The target was a plasmid maintenance system killer protein from Alphaproteobacteria, or possibly one domain of it. The site was a mostly helical surface with adjoining loops, mixing charged and polar side chains with a hydrophobic patch.

Target sequence: MKIGFQDSRTQQLFNDHVRLEAHYGSNVADKIASRMALLSIAPNLAKLPVRPPIRFRPDDRTSGLFTLDVGAQHRLRFRGVGEKAKSGKKAPALEAIEEIQVIGIEDV

Starting nanobody (VHH): QVQLQESGGGLVQSGGSLRLSCAASRNILDFFTMGWYRQAPGNQRELVASIFLIGKQSYVDSVKGRFTISRDIAENTVYLQMNSLNPEDTAVYYCKGSLFSWDEDPEYWGKGTQVTVSS

This is the structural model for those sequences.
Amino acid sequence: MKIGFQDSRTQQLFNDHVRLEAHYGSNVADKIASRMALLSIAPNLAKLPVRPPIRFRPDDRTSGLFTLDVGAQHRLRFRGVGEKAKSGKKAPALEAIEEIQVIGIEDV
Amino acid sequence: QVQLQESGGGLVQSGGSLRLSCAASRNILDFFTMGWYRQAPGNQRELVASIFLIGKQSYVDSVKGRFTISRDIAENTVYLQMNSLNPEDTAVYYCKGSLFSWDEDPEYWGKGTQVTVSS
């Protein structure tokens, strides 16, 4: 998928393995890099794994946001980009969302 | 089973250059990151340079502008070109590869190659 970021600080952090390690430690930094590789390779949101250890799902607190797991203690939050609903549908299907915007990492 | 084998270490004078190679036993595009770490005596192993699956590169500040990480996909090899070496670069250099897996993200290490920079 096409990957954007909510702000430039998040983009700089996520695109720099050395900074990720300094911020989160090597284990969590590697998991973040793994999730970013997954998001880059997947063609749309419908192809993201919903089972452990990834557990891609809608954010239960905020409509229009999504989460996936980054180990036991962190989650990656992002939004789908694209308001182009298929004709006659209330909201876009996951397979129609081919671009995301990364918000950041949250503690669980 | 994954194997990583480093080569290209040795003794070099200050200001000199070396090129490290890390040959992988599988397609290097199966790794979501590959990188070079180093450990000097009495220090912890530190990340020196890495390359993400998408080709983005990252360097520790002390090597920026002097070291370049690259890969040859056809040869399943990752390189570290080290220029303008100084004695502080003396360490054992390790190749690391982290495989993408839906269940786990296993990591693999080479055995290391010694780099010694004399003044």

Residues are numbered sequentially along each chain, not by an antibody scheme, and every substitution was in the nanobody. All structures and effects on binding described here were computed, and none was measured.

At the start, the binder's CDR2 and nearby framework lay against target Asn15 to Glu21, CDR1 met target His17, Asp30, Ala33 and Ser34, and CDR3 reached from target Asp30 past Arg35 and Leu38 to Pro49. This design was the first template, the running best against which each new variant was compared.

Round 1 changed threonine 33 to valine in CDR1 and glutamate 107 to serine in CDR3. The threonine had packed against and hydrogen-bonded to target His17, while the glutamate sat near the like charge of target Asp30. Predicted binding was stronger, and the pair entered the template. Val33 still rested on the histidine, Ser107 only grazed the aspartate, and binder Lys96 gained a hydrogen bond to target Ser26. Relief of charge repulsion was a plausible reason, though neither substitution was tested alone.

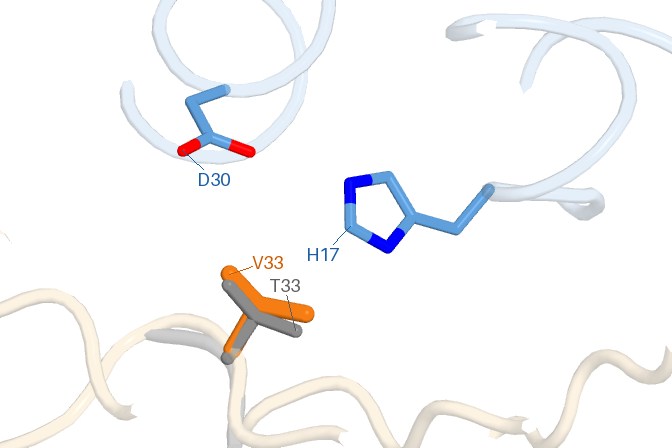
Threonine 33 to valine near target His17 and Asp30, with the old side chain gray, the new one orange and target residues blue. Throughout, dashed lines are the polar contacts of just the one model drawn; the text follows the consensus of the predictions, so the two can differ.

Round 2 took serine 107 to arginine, replacing a residue in faint contact with target Asp30. The variant was predicted to bind far more weakly and was dropped. It had no reliable bound pose. An opposite charge near the aspartate looked attractive on paper, but the long side chain may not have fitted.

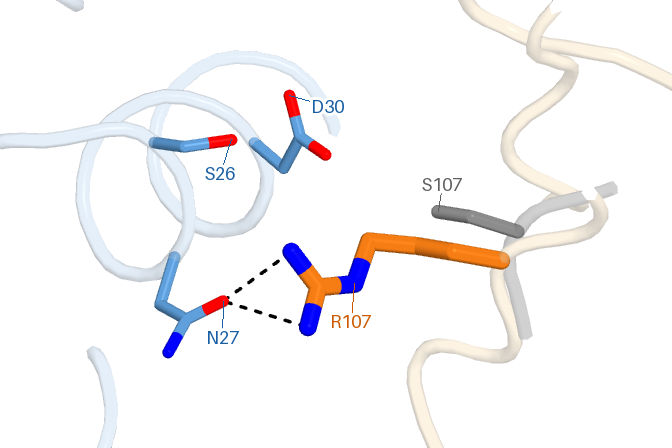
Serine 107 to arginine near target Ser26, Asn27 and Asp30.

In round 3, the substitution was phenylalanine 32 to leucine, where the CDR1 ring had lain across target Asp30, Ala33 and Ser34. Predicted binding became much weaker, and the template stood. The complex could not be modelled with confidence. A branched side chain may have sat poorly where a flat ring had fitted the helix.

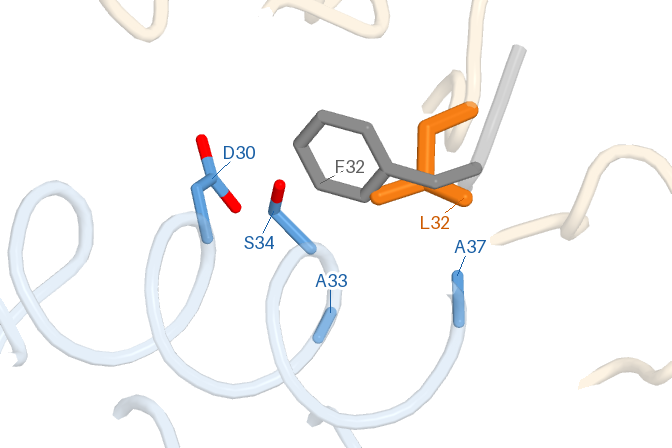
Phenylalanine 32 to leucine beside target Asp30, Ala33, Ser34 and Ala37.

Round 4 combined valine 33 to proline with two CDR2 substitutions, phenylalanine 52 to asparagine and leucine 53 to arginine. The valine had touched target His17, the phenylalanine target Asn15, His17 and Ala33, and the leucine, lightly, target Ile41. Much weaker predicted binding ruled the variant out. No dependable pose emerged. Proline could have distorted CDR1, and the other two traded hydrophobic surface for polar groups, but the causes could not be separated.

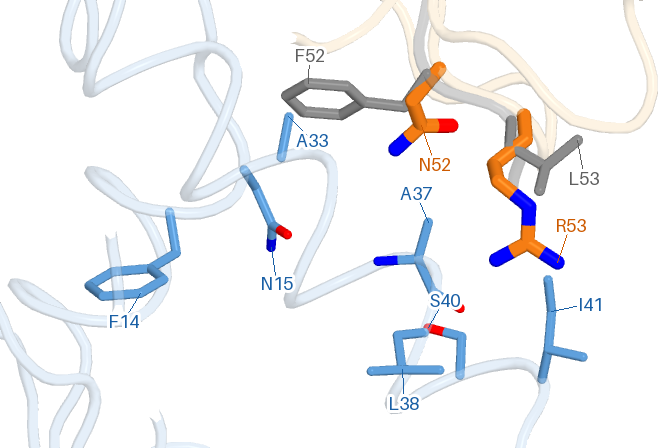
Phenylalanine 52 to asparagine and leucine 53 to arginine, laid onto the template's pose near target Asn15, Ala33 and Ile41.

Round 5 changed lysine 56 to isoleucine at a CDR2 position that leaned on target Asn15. This strengthened predicted binding, and the variant became the template. Ile56 touched the same asparagine. Since the lysine had formed no salt bridge with the target, a less flexible, uncharged side chain probably supplied the packing at lower cost.

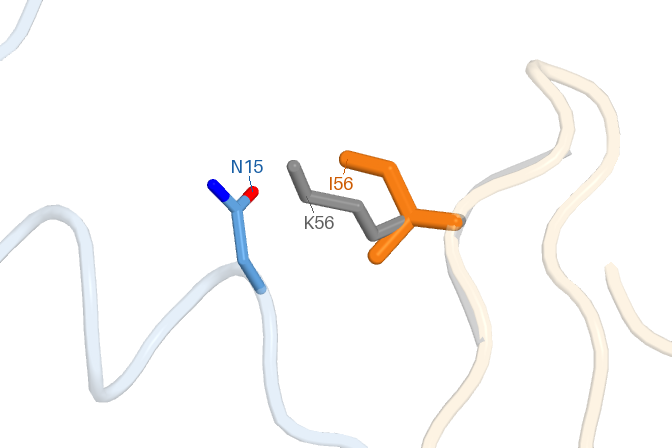
Lysine 56 to isoleucine beside target Asn15.

Round 6 tried aspartate 103 to valine in CDR3, where the aspartate only brushed target Pro53. Predicted binding was essentially unchanged, so the template was retained. The valine made the same marginal contact, suggesting that neither the charge nor added hydrophobicity counted for much here.

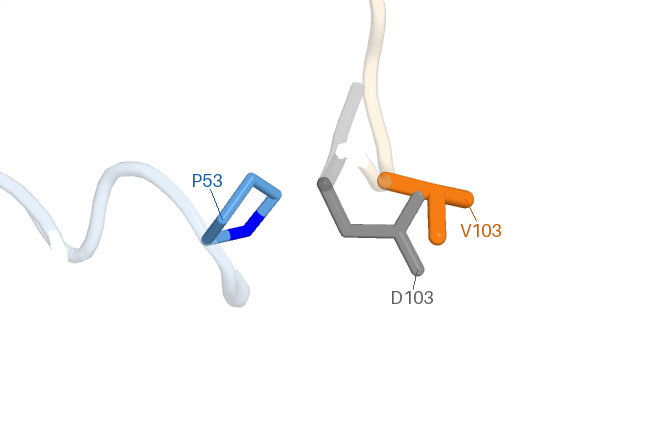
Aspartate 103 to valine near target Pro53.

For round 7, the substitution was phenylalanine 32 to glutamine, removing the ring from target Asp30, Ala33 and Ser34. Binding was predicted to be weaker, and the phenylalanine stayed. Gln32 packed against target Ala33 and Ser34 and hydrogen-bonded to the backbone of Asp30. That bond apparently did not repay the lost ring contact and the cost of taking an amide out of water.

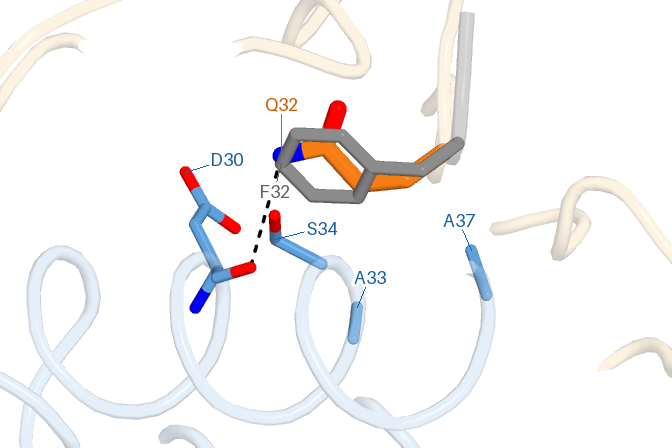
Phenylalanine 32 to glutamine beside target Asp30, Ala33, Ser34 and Ala37.

Round 8 took aspartate 103 to methionine, again at the fringe contact with target Pro53. The prediction showed no real change in binding, and the substitution was not kept. Despite its longer reach, methionine also just skimmed the proline.

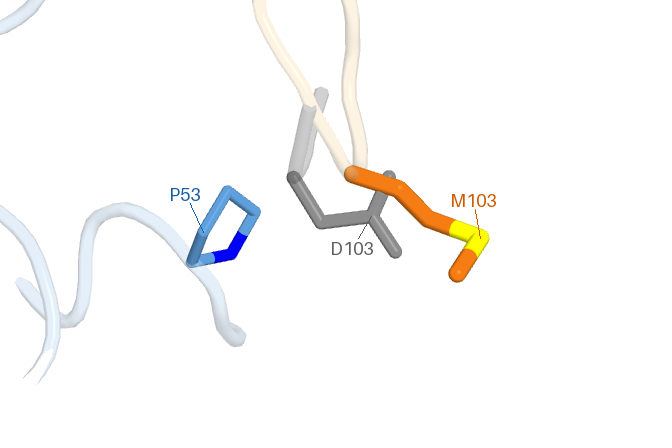
Aspartate 103 to methionine near target Pro53.

Round 9 changed serine 98 to arginine in CDR3, where the serine had hydrogen-bonded to target Asp30. Predicted binding was far weaker, leaving the template as it was. The model found no trustworthy pose. Arginine may have been too bulky for the space, and binder Lys96 already provided the aspartate with a positive partner.

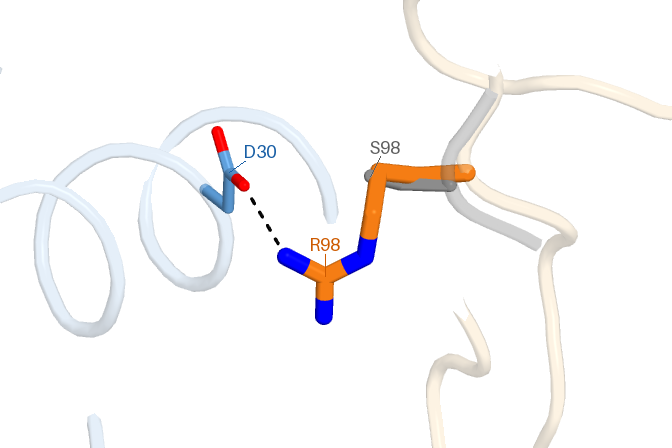
Serine 98 to arginine beside target Asp30.

Round 10 tested serine 98 to tyrosine, replacing the same hydrogen-bond partner of target Asp30. Here too, predicted binding weakened sharply and the serine was kept. Tyr98 both hydrogen-bonded to the aspartate and packed against it, so the contacts did not explain the loss. Taken with the arginine result, it suggested little tolerance for bulk.

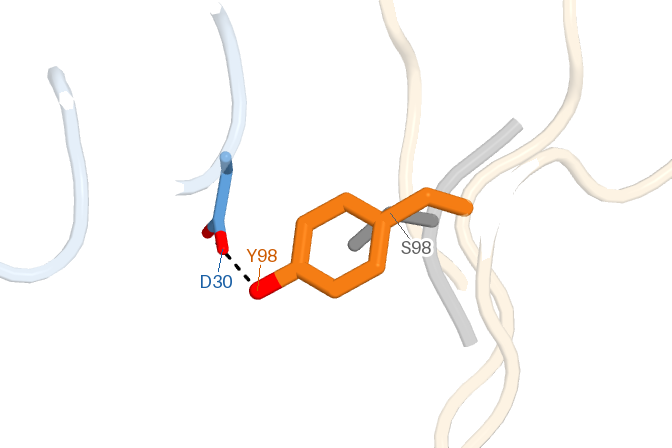
Serine 98 to tyrosine beside target Asp30.

In round 11, phenylalanine 32 to tryptophan enlarged the ring that lay on target Asp30, Ala33 and Ser34. The result was much weaker predicted binding, and the variant was set aside. Its placement on the target was uncertain. The larger indole may have crowded the helix.

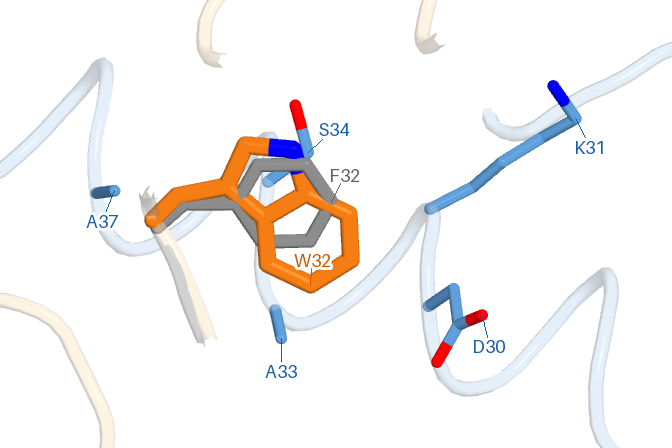
Phenylalanine 32 to tryptophan near target Asp30, Lys31, Ala33, Ser34 and Ala37.

Round 12 changed aspartate 103 to glycine, removing the side chain that brushed target Pro53. Predicted binding was stronger, and glycine joined the template. Gly103 lay in light contact with target Arg35, Pro53 and Ile54. Because valine and methionine had also removed the charge without benefit, the likelier explanation was that glycine let CDR3 bend or approach more closely.

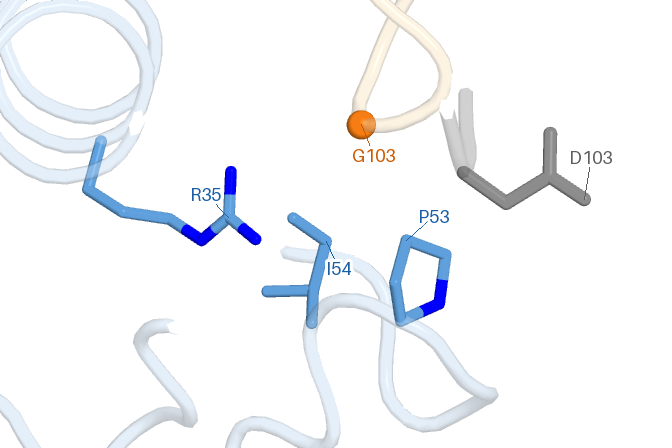
Aspartate 103 to glycine near target Arg35, Pro53 and Ile54, with the old binder laid onto the new pose.

Round 13 took phenylalanine 100 to leucine, at a CDR3 position resting on target Ala37, Leu38 and Ile41. The variant was predicted to bind more strongly and became the template. Leu100 held those contacts and added target Ser34. Elsewhere, binder Tyr37 lost its hydrogen bond to target Glu21, binder Leu47 its packing on that glutamate, and binder Leu53 its packing on target Ile41. The smaller side chain perhaps settled against the helix well enough to outweigh these losses.

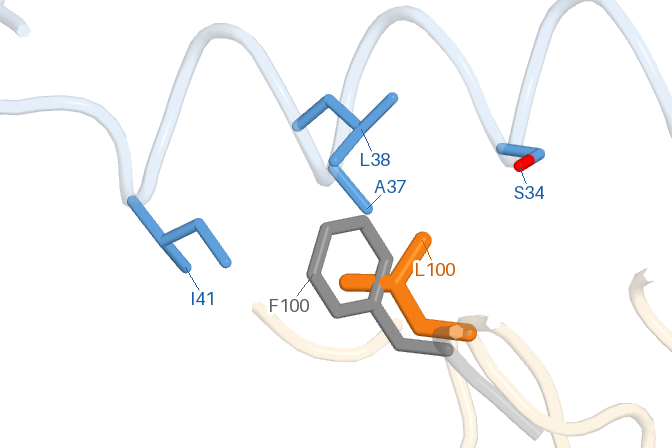
Phenylalanine 100 to leucine against target Ser34, Ala37, Leu38 and Ile41.

Round 14 tried phenylalanine 52 to leucine, replacing the ring that spanned target Asn15, His17 and Ala33. Predicted binding came out weaker, so the ring was retained. Of those partners, Leu52 reached only the histidine, on which binder Leu47 and Ser58 no longer packed. Framework contacts with target Glu21 returned, and binder Ser58 hydrogen-bonded to the backbone of target Val18, but these evidently did not make up for the ring's breadth.

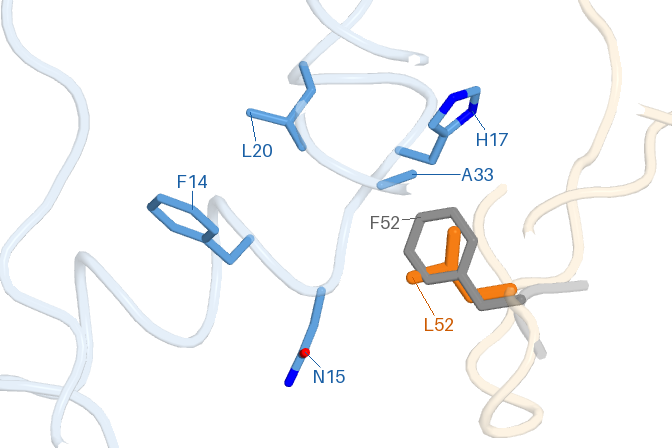
Phenylalanine 52 to leucine near target Phe14, Asn15, His17, Leu20 and Ala33.

Round 15 combined phenylalanine 32 to tyrosine, phenylalanine 52 to leucine and leucine 100 to phenylalanine. In that order, the old residues had touched target Asp30, Ala33 and Ser34; Asn15, His17 and Ala33; and Ser34, Ala37, Leu38 and Ile41. The set weakened predicted binding and was not adopted. Tyr32 kept its predecessor's partners, Leu52 held only target His17, and Phe100 lost target Ser34. Binder Leu47, Ser50 and Ser58 all gave up interactions with the histidine, while contacts grew around target Val18 and Glu21. Leu52 and Phe100 had each been the less favored option alone, so the tyrosine's effect remained unknown.

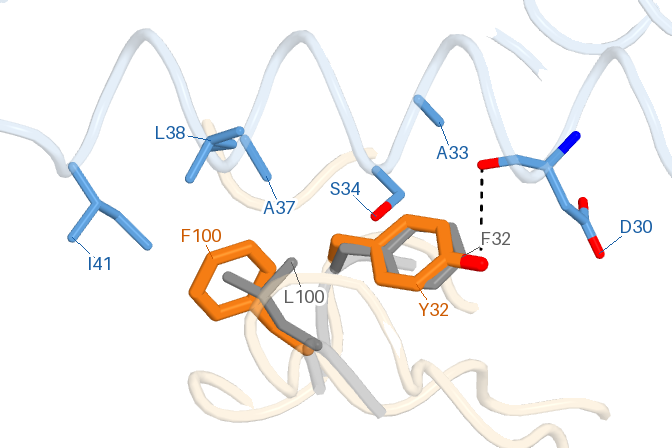
Phenylalanine 32 to tyrosine and leucine 100 to phenylalanine along target Asp30, Ala33, Ser34, Ala37, Leu38 and Ile41.

Round 16 changed aspartate 105 to histidine in CDR3. The aspartate had hydrogen-bonded to target Ser34 and formed a salt bridge with target Arg35. Far weaker binding was predicted, and the aspartate stayed. His105 hydrogen-bonded to both residues and packed on the serine, while binder Tyr37 and Ser58 gained hydrogen bonds elsewhere. The salt bridge was gone, however, which suggested that the negative charge mattered more than extra neutral bonds.

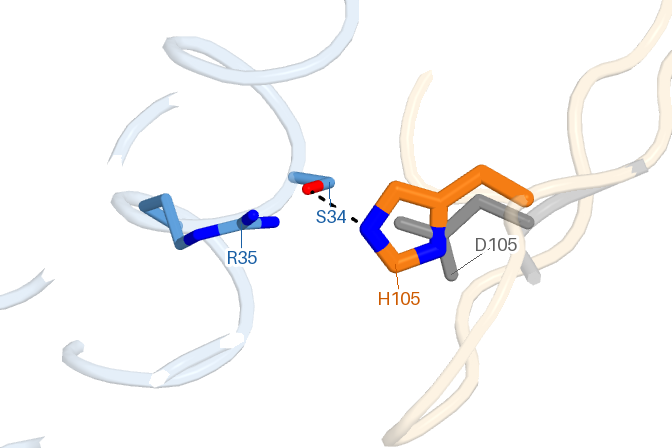
Aspartate 105 to histidine beside target Ser34 and Arg35.

Round 17 paired phenylalanine 52 to threonine with isoleucine 56 to valine. Both old residues had touched target Asn15, and the ring also met target His17 and Ala33. Predicted binding was much weaker, and neither was carried forward. No convincing pose was obtained. Losing the ring was a likely contributor, given round 14, but the valine's share was not isolated.

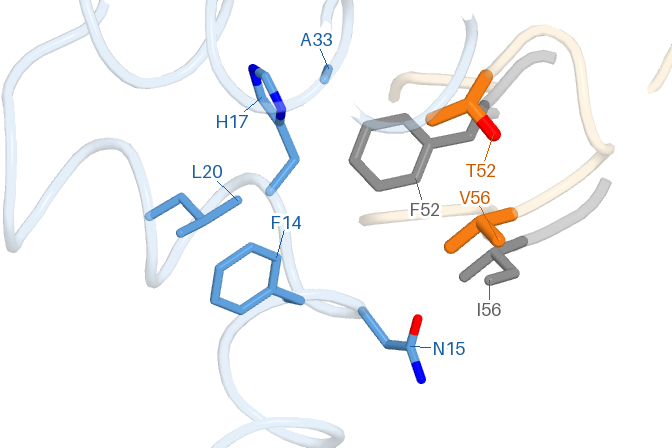
Phenylalanine 52 to threonine and isoleucine 56 to valine near target Phe14, Asn15, His17, Leu20 and Ala33.

Round 18 brought together phenylalanine 32 to alanine, phenylalanine 52 to tyrosine and glutamate 104 to arginine. Phe32 had lain on target Asp30, Ala33 and Ser34, Phe52 on target Asn15, His17 and Ala33, and Glu104 in CDR3 had no consistent target contact. Predicted binding was stronger, and all three entered the template. Tyr52 kept the ring's packing and added hydrogen bonds to target His17 and the backbone of target Phe14. Ala32 touched only target Ser34, and Arg104 skimmed target Lys31 and Pro53. Binder Val33 now reached target Ala33, and binder Tyr37 bonded to and packed on target Glu21, while binder Ser50 lost its hydrogen bond to target His17 and binder Leu100 left target Leu38. The tyrosine's bonds, or a closer fit allowed by alanine, could have explained the gain, but no single substitution could be credited.

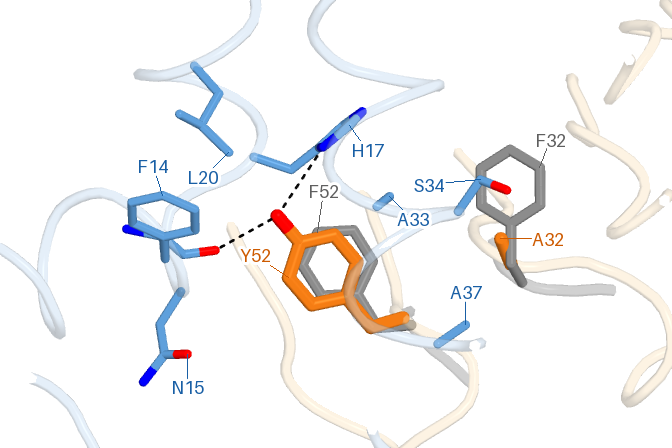
Phenylalanine 52 to tyrosine and phenylalanine 32 to alanine near target Phe14, Asn15, His17, Ala33 and Ser34.

The round 18 design was the best overall, with a confidently modelled interface and much stronger predicted binding than the start. It carried the new residues Ala32, Val33, Tyr52, Ile56, Leu100, Gly103, Arg104 and Ser107.

Final sequence: QVQLQESGGGLVQSGGSLRLSCAASRNILDFAVMGWYRQAPGNQRELVASIYLIGIQSYVDSVKGRFTISRDIAENTVYLQMNSLNPEDTAVYYCKGSLLSWGRDPSYWGKGTQVTVSS

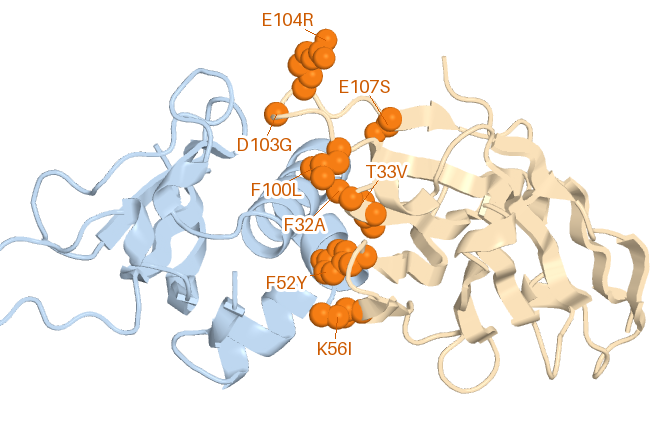
The final complex, with the target pale blue, the binder pale orange and side chains differing from the start as orange spheres.

The predictions favored a binder that enclosed target His17, using an aromatic ring at binder position 52 supported by Val33, Leu47, Ser50 and Ser58. The best design had tyrosine there, and every variant without the ring had weaker predicted binding. Isoleucine was preferred to lysine at binder position 56, against target Asn15. The hydrophobic patch of target Ala37, Leu38, Ile41 and Pro49 was covered by binder Leu53, Leu100 and Trp102, with leucine preferred to phenylalanine at 100.

Among charges, the predictions favored keeping binder Asp105 opposite target Arg35, and the best design retained the untested salt bridge from binder Lys96 to target Asp30. Near that aspartate, small serines at binder positions 98 and 107 were preferred, while arginine at either, or tyrosine at 98, was best avoided. Glycine suited binder position 103, where hydrophobic side chains added nothing. Binder position 32 seemed to depend on context: leucine, glutamine and tryptophan were each disfavored against phenylalanine, yet alanine served in the best design alongside Tyr52 and Arg104.